A nanobody against a Clr5 domain-containing protein from Xylariales

The nanobody covers a strongly polar surface on this Clr5 domain-containing protein from Xylariales. The surface comprises a helix bearing charged side chains, the partly acidic loop that follows it, and the end of another helix with its own adjoining loop. All structures and outcomes described here are model predictions, and experiments might show different effects on binding.

Target sequence: MGKKSKKKDRKEGKGNEGQPSQSAKASPAIVRDWEEYFRVGDMQDWQRLMDDLGFDERFNSKTQCRKALKKVWVNIHDFLAAVKVGERPYRFRSEFELAEYTRSTHKIYPRKRLKKGSPLCSLLANILS

Starting nanobody: EVQLVESGGGLVQPGGSLRLSCAASGRTVSSLIMGWFRQAPGQEREFVALIRPRSGSTDYSDSAKGRFTISRDNAKNTVYLQMNSLKPEDTGVYFCAARSNSDPPYNYWGQGTQVTVSS

Predicted structure:
């Protein structure tokens, strides 16, 4: 099987030159949408996120929020779309269901764009472990 | 049980303003996601605005941004929708809605109040 020549046909080094290495250029739409949603990430922004995820309690610290997020499985694309229309985001029942959904739909958030301390660190940690 | 009663609808010229009120009973508006929706004849009900219980932050549909403001008065247990720069496209029945953070979808609805924007 001559699979090696098939790799050359893709032109991997040329096809997507502008995306992988240049964070100063245009960010993927999902990254910009998340940053617009989460804003500066102060405690009010965290409480708003927890409200949107369906928690009925007030959180007193970002650490409390991060602990609560460990069992929350949401697709980030679908989360932002639901919030935009005033609906509660769908929460998957397991990490496995979220991972299968994310892979099959290609609704991915690029992990290399994660900022330290972001709630995405918790929300994305369980997708492919 | 939560009951919601809207008021403040009416006829207004394009460019005009209205303030809708939603008086709630049964639970405090600060413990619920409160929202406004609207429905024009022959169309599905659409989201307009919401206010969150704990953070107090708001969201708006694209058509409402910059023109409409949702707010609440906890002492009167009332939520408001201030509508400015009204357009004929804003015509419809406006519904107040509520849910807790744990109860999708919106579980409580008012009867609606008519808003007509016409010259």
């Amino acid at each position: 099987m001559g699979k090696k020549s098939k790799k050359k046909d893709r032109k991997e080094g040329k096809g997507n030159e502008g995306q992988p290495s240049q964070s100063a250029k245009a960010s993927p739409a999902i990254v910009r949408d998340w940053e617009e949603y989460f804003r500066v990430g102060d405690m009010q922004d965290w409480q708003r996120l927890m409200d949107d995820l369906g928690f009925d309690e007030r959180f007193n610290s970002k650490t409390q929020c991060r602990k609560a997020l460990k069992k929350v499985w949401v697709n980030i694309h679908d989360f932002l779309a639901a919030v935009k229309v005033g609906e509660r985001p769908y929460r998957f029942r397991s990490e496995f269901e979220l991972a299968e959904y994310t892979r099959s739909t290609h609704k991915i958030y690029p992990r290399k764009r994660l900022k330290k301390g972001s709630p995405l660190c918790s929300l994305l940690a369980n997708i492919l472990s | 049980e939560v009951q919601l009663v809207e008021s403040g609808g009416g006829l207004v010229q394009p460019g005009g303003s209205l303030r809708l009120s939603c008086a709630a009973s049964g639970r405090t508006v600060s413990s619920l996601i409160m929202g406004w929706f609207r429905q024009a004849p022959g169309q599905e009900r659409e989201f307009v605005a919401l206010i969150r219980p704990r953070s107090g932050s708001t969201d708006y549909s694209d058509s409402a941004k910059g023109r409409f403001t949702i707010s609440r008065d906890n002492a009167k247990n009332t939520v408001y929708l201030q509508m400015n720069s009204l357009k004929p496209e804003d015509t419809g029945v406006y519904f107040c809605a509520a849910r807790s953070n744990s109860d999708p979808p919106y579980n409580y609805w008012g009867q609606g109040t008519q808003v007509t924007v016409s010259s």

Residues are numbered sequentially along each chain, without an antibody numbering scheme. In the starting design, CDR2 lies against the target's Gln47 to Arg58, with binder Arg52 forming a salt bridge to Asp52 and binder Arg54 to Asp51 and Asp56. CDR3 reaches both the acidic loop and target Arg88, while binder Phe47 and Leu50 rest on target Gly86.

The first mutant combines R54I and S55R in CDR2 with D103E in CDR3, and it is predicted to impair binding relative to the starting design. Isoleucine cannot keep the salt bridges of binder Arg54, and arginine is much larger than Ser55, which hydrogen bonds to target Asp51. Binder Asp103 only grazes target Arg88. No reliable pose emerges, and the loss cannot be assigned to one replacement.

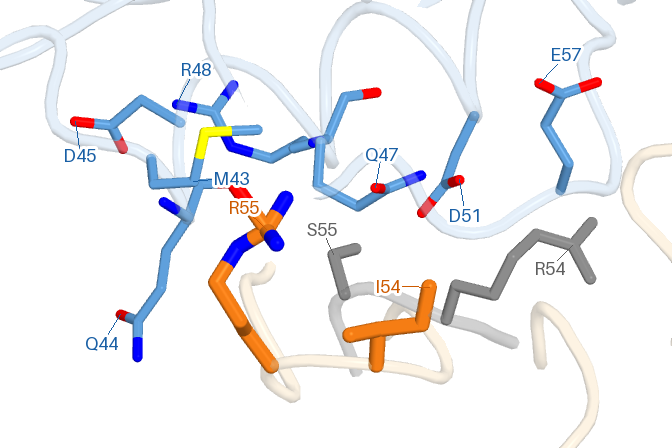
S55R and R54I near target Gln47, Arg48 and Asp51, with old side chains in gray, new ones in orange and target residues in blue. The close-ups each come from a single predicted structure, whose polar contacts are dashed; the text goes by what most predictions agree on, which may be fewer bonds.

With S55G, N101R and S102Q together, the modelled interface deteriorates. Glycine removes the hydroxyl of binder Ser55. In CDR3, Asn101 had hydrogen bonded to the backbone of target Phe55, and the backbones of both Asn101 and Ser102 to target Arg88. Longer side chains may fit poorly here, but the mutant's placement is too uncertain to tell.

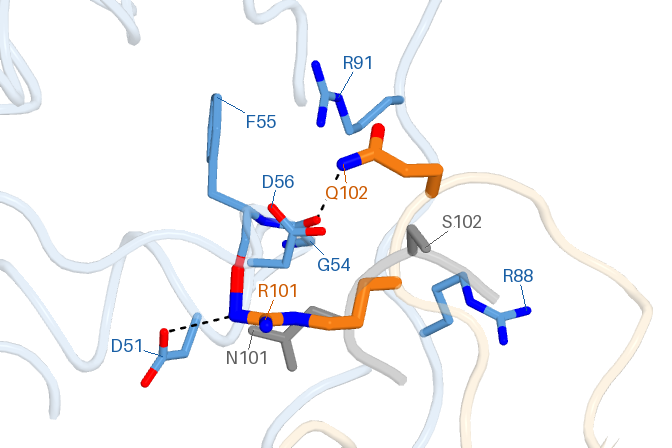
N101R and S102Q with target Phe55, Asp56 and Arg88.

The single replacement S57K in CDR2 is predicted to destabilize the complex. Binder Ser57 lies against target Arg48, so lysine would bring one positive charge toward another. Repulsion is a plausible cause, although there is no dependable pose to confirm it.

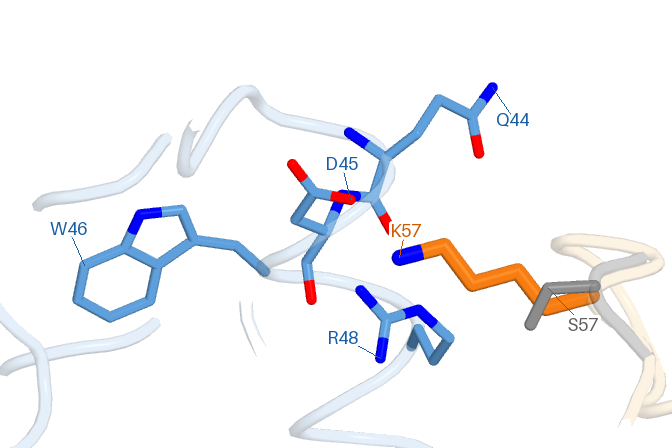
S57K, laid onto the earlier pose, with target Gln44 and Arg48.

D59R, also in CDR2, is predicted to impair binding. Binder Asp59 makes only marginal contact with target Val83, and the arginine mutant has no well-defined placement. The contacts do not explain the loss.

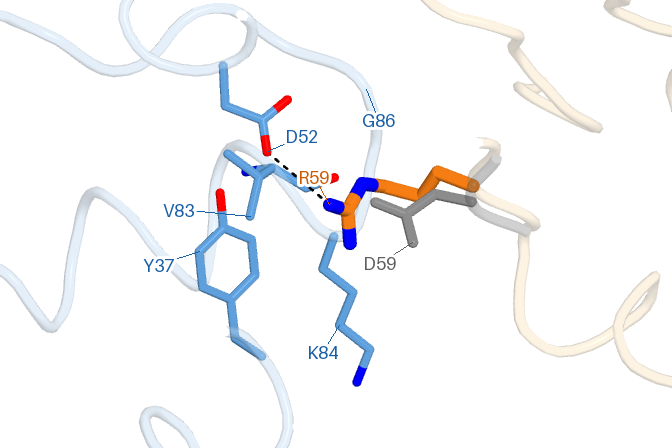
D59R with target Asp52, Val83 and Lys84.

R54S leaves predicted binding about the same. Binder Arg54 gives up its salt bridges to target Asp51 and Asp56, while serine touches Gln47 and hydrogen bonds through its backbone to Arg58. The bridges seem to contribute little overall, perhaps because they barely repay the cost of drawing charged groups out of water. The starting design remains the best design so far.

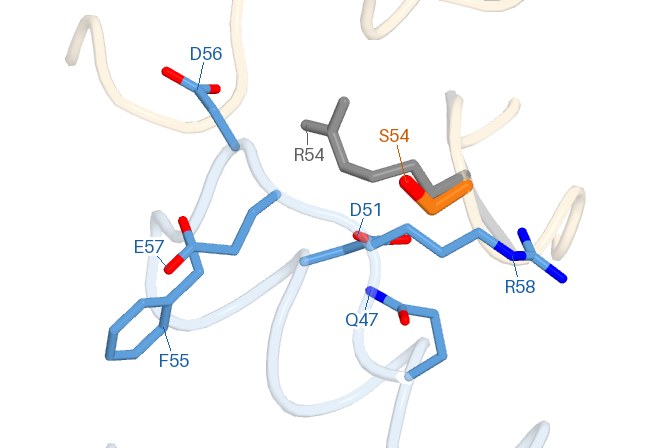
R54S with target Gln47, Asp51, Asp56 and Arg58.

Combining R54N with S100D and P105T in CDR3 is predicted to stabilize the complex greatly. Instead of salt bridges, binder Asn54 makes neutral hydrogen bonds to target Asp51 and the backbone of Asp56 and Glu57. It also packs against Gln47 and Arg58, bonding to the latter through its own backbone. Neither old CDR3 residue had a lasting contact, and Thr105 gains none, while Asp100 sits near the like charge of target Asp56. The backbone of binder Ser102 gains a bond to Asp56, and that of Asn101 loses one to Arg88. This mutant alone cannot apportion the credit, and all three replacements pass into the best design so far.

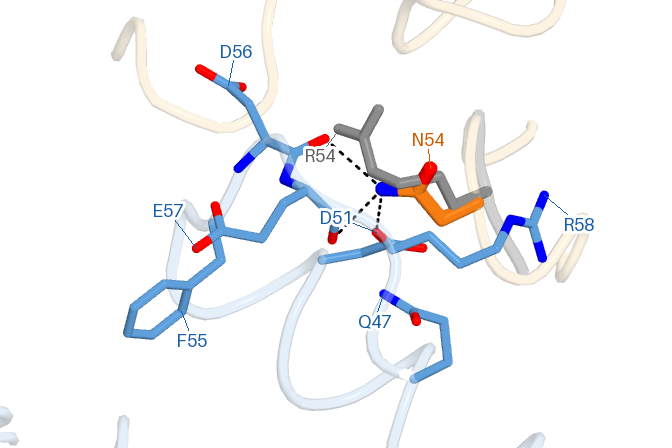
R54N with target Gln47, Asp51, Asp56, Glu57 and Arg58.

N107S, in CDR3, is predicted to improve binding and is carried forward too. Neither asparagine nor serine touches the target consistently, so the contacts offer no explanation. An effect on the shape of the loop is possible.

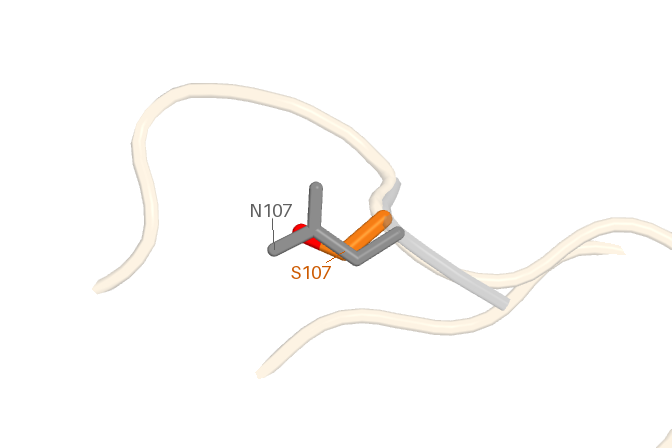
N107S, with no target residue close enough to be drawn.

With R99Y in CDR3, the modelled interface deteriorates sharply. Binder Arg99 packs against target Arg88 despite their like charges, as the flat ends of arginine side chains often can. A rigid ring may be unable to reproduce that fit, though the mutant yields no trustworthy pose.

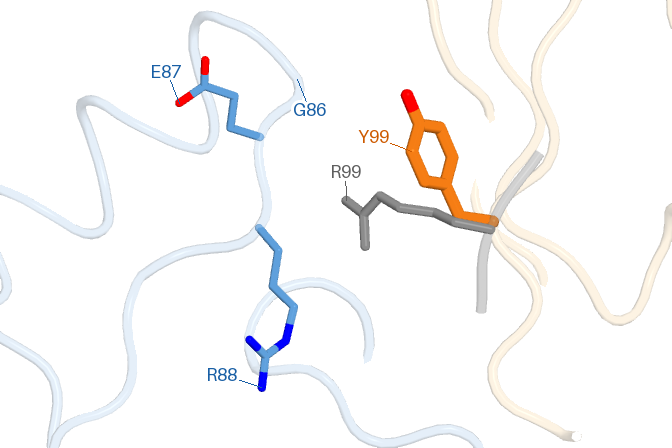
R99Y, laid onto the earlier pose, with target Gly86, Glu87 and Arg88.

The reversion N54R is predicted to destabilize the complex severely. Arginine recovers a salt bridge to target Asp51 but loses the asparagine's network of bonds with the target loop. Binder Arg52 also comes away from Asp51, and Ser55 from Gln44 and Gln47. Since only one residue changes, this shows that the model prefers asparagine to arginine in the present background, even beside acidic target residues.

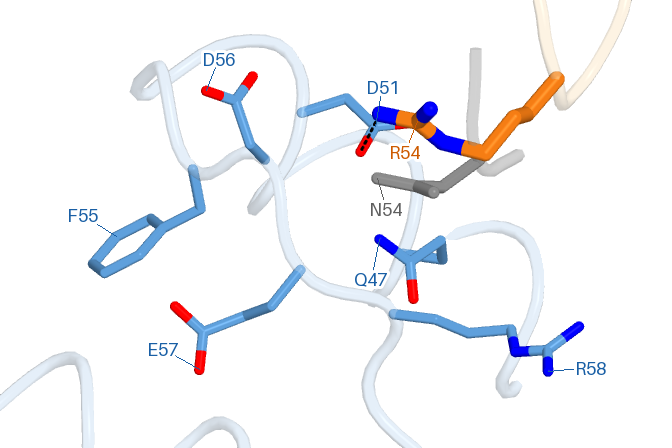
N54R with target Asp51, Asp56, Glu57 and Arg58.

S102I is predicted to impair binding greatly. Binder Ser102 hydrogen bonds to target Asp56 through both side chain and backbone, and to Arg88 through its backbone. Isoleucine has no hydroxyl and adds branched, nonpolar bulk, which probably suits this polar spot badly. No convincing pose is found.

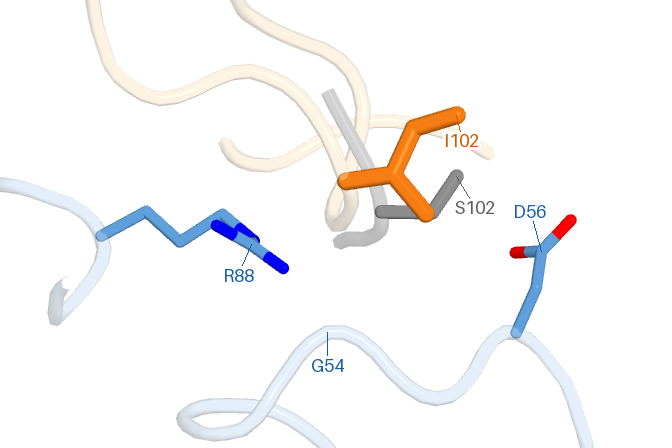
S102I with target Gly54, Asp56 and Arg88.

The modelled interface deteriorates with S55E. Glutamate forms a salt bridge to target Arg58, but gives up the serine's hydrogen bonds to Gln44 and Asp51 and its packing on Gln47 and Arg48. Binder Asn54 loses its bond to Asp51 as well, and binder Arg52 ends up near the like charge of Arg48. One new ion pair apparently cannot compensate for loosening CDR2 from the helix.

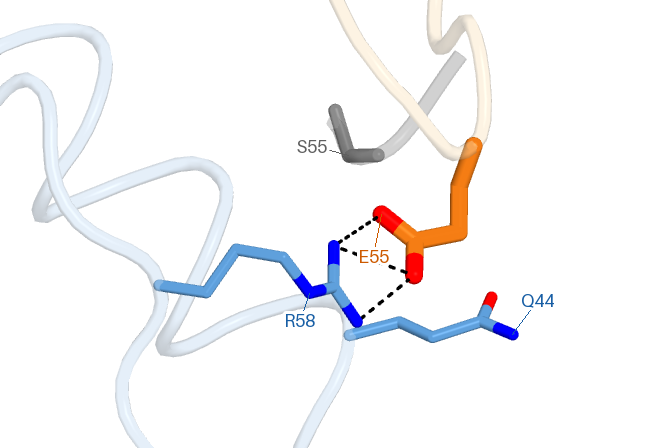
S55E with target Gln44 and Arg58, the old binder laid onto the new pose.

For S102N, the prediction is a large destabilization of the complex. Asparagine exchanges the serine's bonds to target Asp56 and Arg88 for a bond between its backbone and that of target Gly54, and binder Asn54, Ser55 and Asn101 each lose a contact. Taken with isoleucine, this suggests that the site calls for the small size and hydroxyl of serine, with polarity alone insufficient.

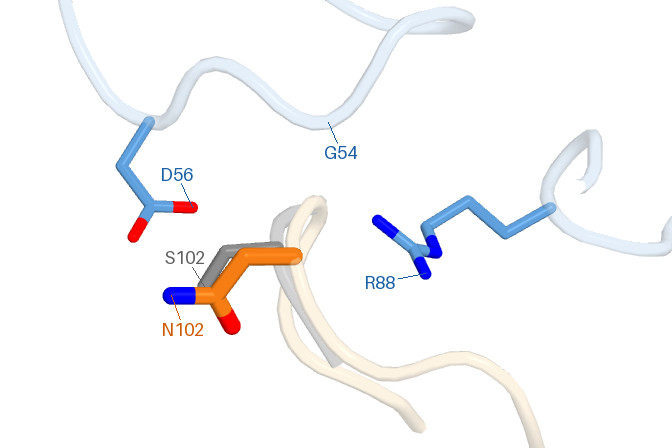
S102N with target Gly54, Asp56 and Arg88.

A mutant carrying L50N, N54D and D103Y is predicted to impair binding severely. The nanobody adopts a different pose, in which its residue 50 trades packing on target Gly86 for a hydrogen bond to Glu87, and residue 103 brushes Tyr90 instead of Arg88. Binder Asp54 keeps none of the asparagine's contacts. A carboxylate would be expected to fit poorly among the target's acidic residues, but its effect is not separated from the others.

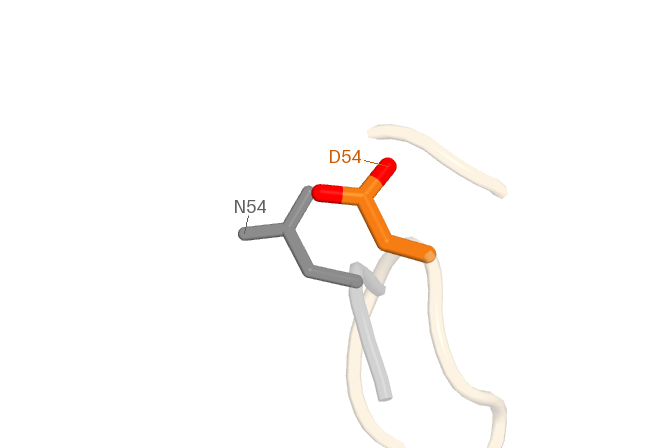
N54D, the old binder laid onto the new pose, with no target residue close enough to be drawn.

S55R, now on its own, is predicted to destabilize the complex strongly. The serine sits close against the target helix, and arginine would bring bulk and positive charge beside target Arg48. The pose is unresolved, but since glutamate also fares worse than serine, size is a likelier common cause than the sign of the charge.

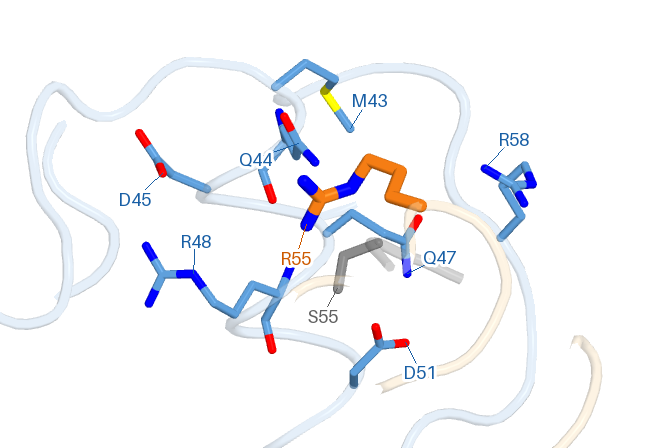
S55R, laid onto the earlier pose, with target Gln44, Gln47, Arg48 and Asp51.

When N101F, S102A and Y106G are combined in CDR3, the modelled interface deteriorates greatly. The pose shifts, and binder Phe101 packs on target Gly54 and Arg88 without the asparagine's hydrogen bonds to Asp51, Phe55 and Asp56. Ala102 keeps none of the serine's contacts, and Gly106 loses the tyrosine's faint touch on target Gly86. The missing polar bonds probably matter, though no single replacement can be blamed.

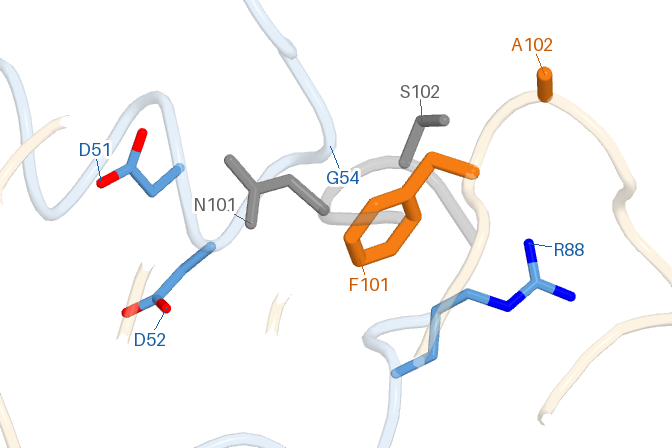
N101F and S102A with target Asp51, Gly54 and Arg88, the old binder laid onto the new pose.

R99H is predicted to impair binding by a wide margin. Histidine retains the packing on target Arg88, adds packing on Glu87, and hydrogen bonds to the backbone of Gly86 and Arg88. Elsewhere some contacts form, but binder Phe47 leaves Gly86, Ser55 loses its bond to Gln44, and Asn101 its bond to Asp51. As with tyrosine, a ring may seat the nanobody less well than flexible arginine, whatever it gains locally.

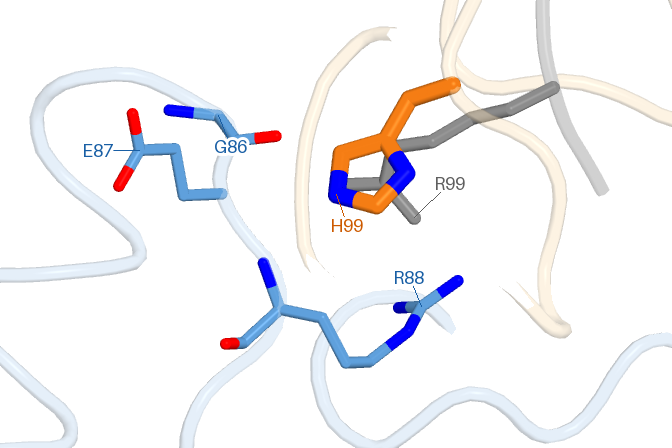
R99H with target Gly86, Glu87 and Arg88.

N54Y is predicted to improve binding and is kept. Tyrosine gives up the asparagine's hydrogen bonds to target Asp51 and the Glu57 backbone, but retains those to the Asp56 backbone and Arg58. Its packing extends beyond Gln47 and Arg58 to Asp51, Asp56 and Glu57. The gain probably comes from covering this patch with a broad, uncharged side chain that can still hydrogen bond.

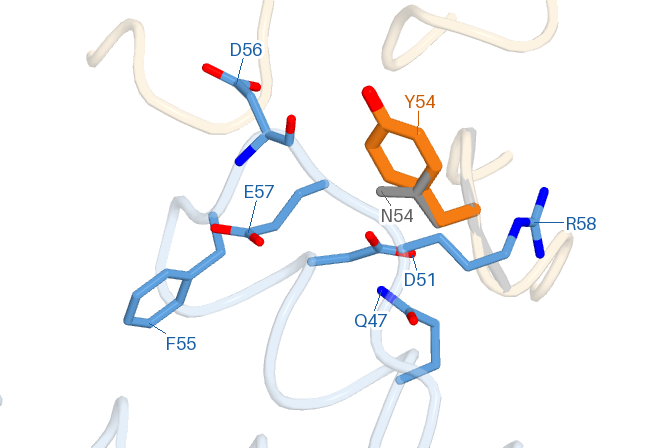
N54Y with target Gln47, Asp51, Asp56, Glu57 and Arg58.

This mutant is the best design overall. It differs from the start by R54Y, S100D, P105T and N107S, its modelled interface is confidently placed, and it is predicted to bind far better.

Final nanobody: EVQLVESGGGLVQPGGSLRLSCAASGRTVSSLIMGWFRQAPGQEREFVALIRPYSGSTDYSDSAKGRFTISRDNAKNTVYLQMNSLKPEDTGVYFCAARDNSDPTYSYWGQGTQVTVSS

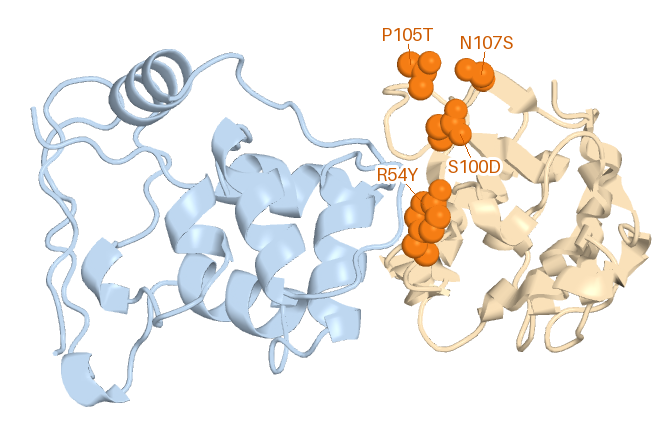
The final complex, with the target in pale blue, the binder in pale orange and side chains that differ from the start as orange spheres.

The predictions favor a binder that gathers around target Asp51 and the following loop, mostly with neutral hydrogen-bonding side chains. Binder position 54 does best with tyrosine, followed by asparagine. Positions 55 and 102 favor small serines, bonded to target Asp51 and Asp56 respectively, and position 99 favors arginine over the rings tried against target Arg88. Binder Arg52, paired with target Asp52, and Asn101, bonded to Asp51 and the loop, also carry the interface, with Phe47 and Leu50 on target Gly86, though none is tested alone. Ser107 is favored for reasons the contacts do not reveal, and the separate worth of Asp100 and Thr105 is unknown.

The predictions disfavor larger side chains at binder positions 55 and 102, lysine at 57 beside target Arg48, and arginine at 59. Although this surface is rich in charge, they also argue against adding a salt bridge at the expense of close packing and neighboring hydrogen bonds.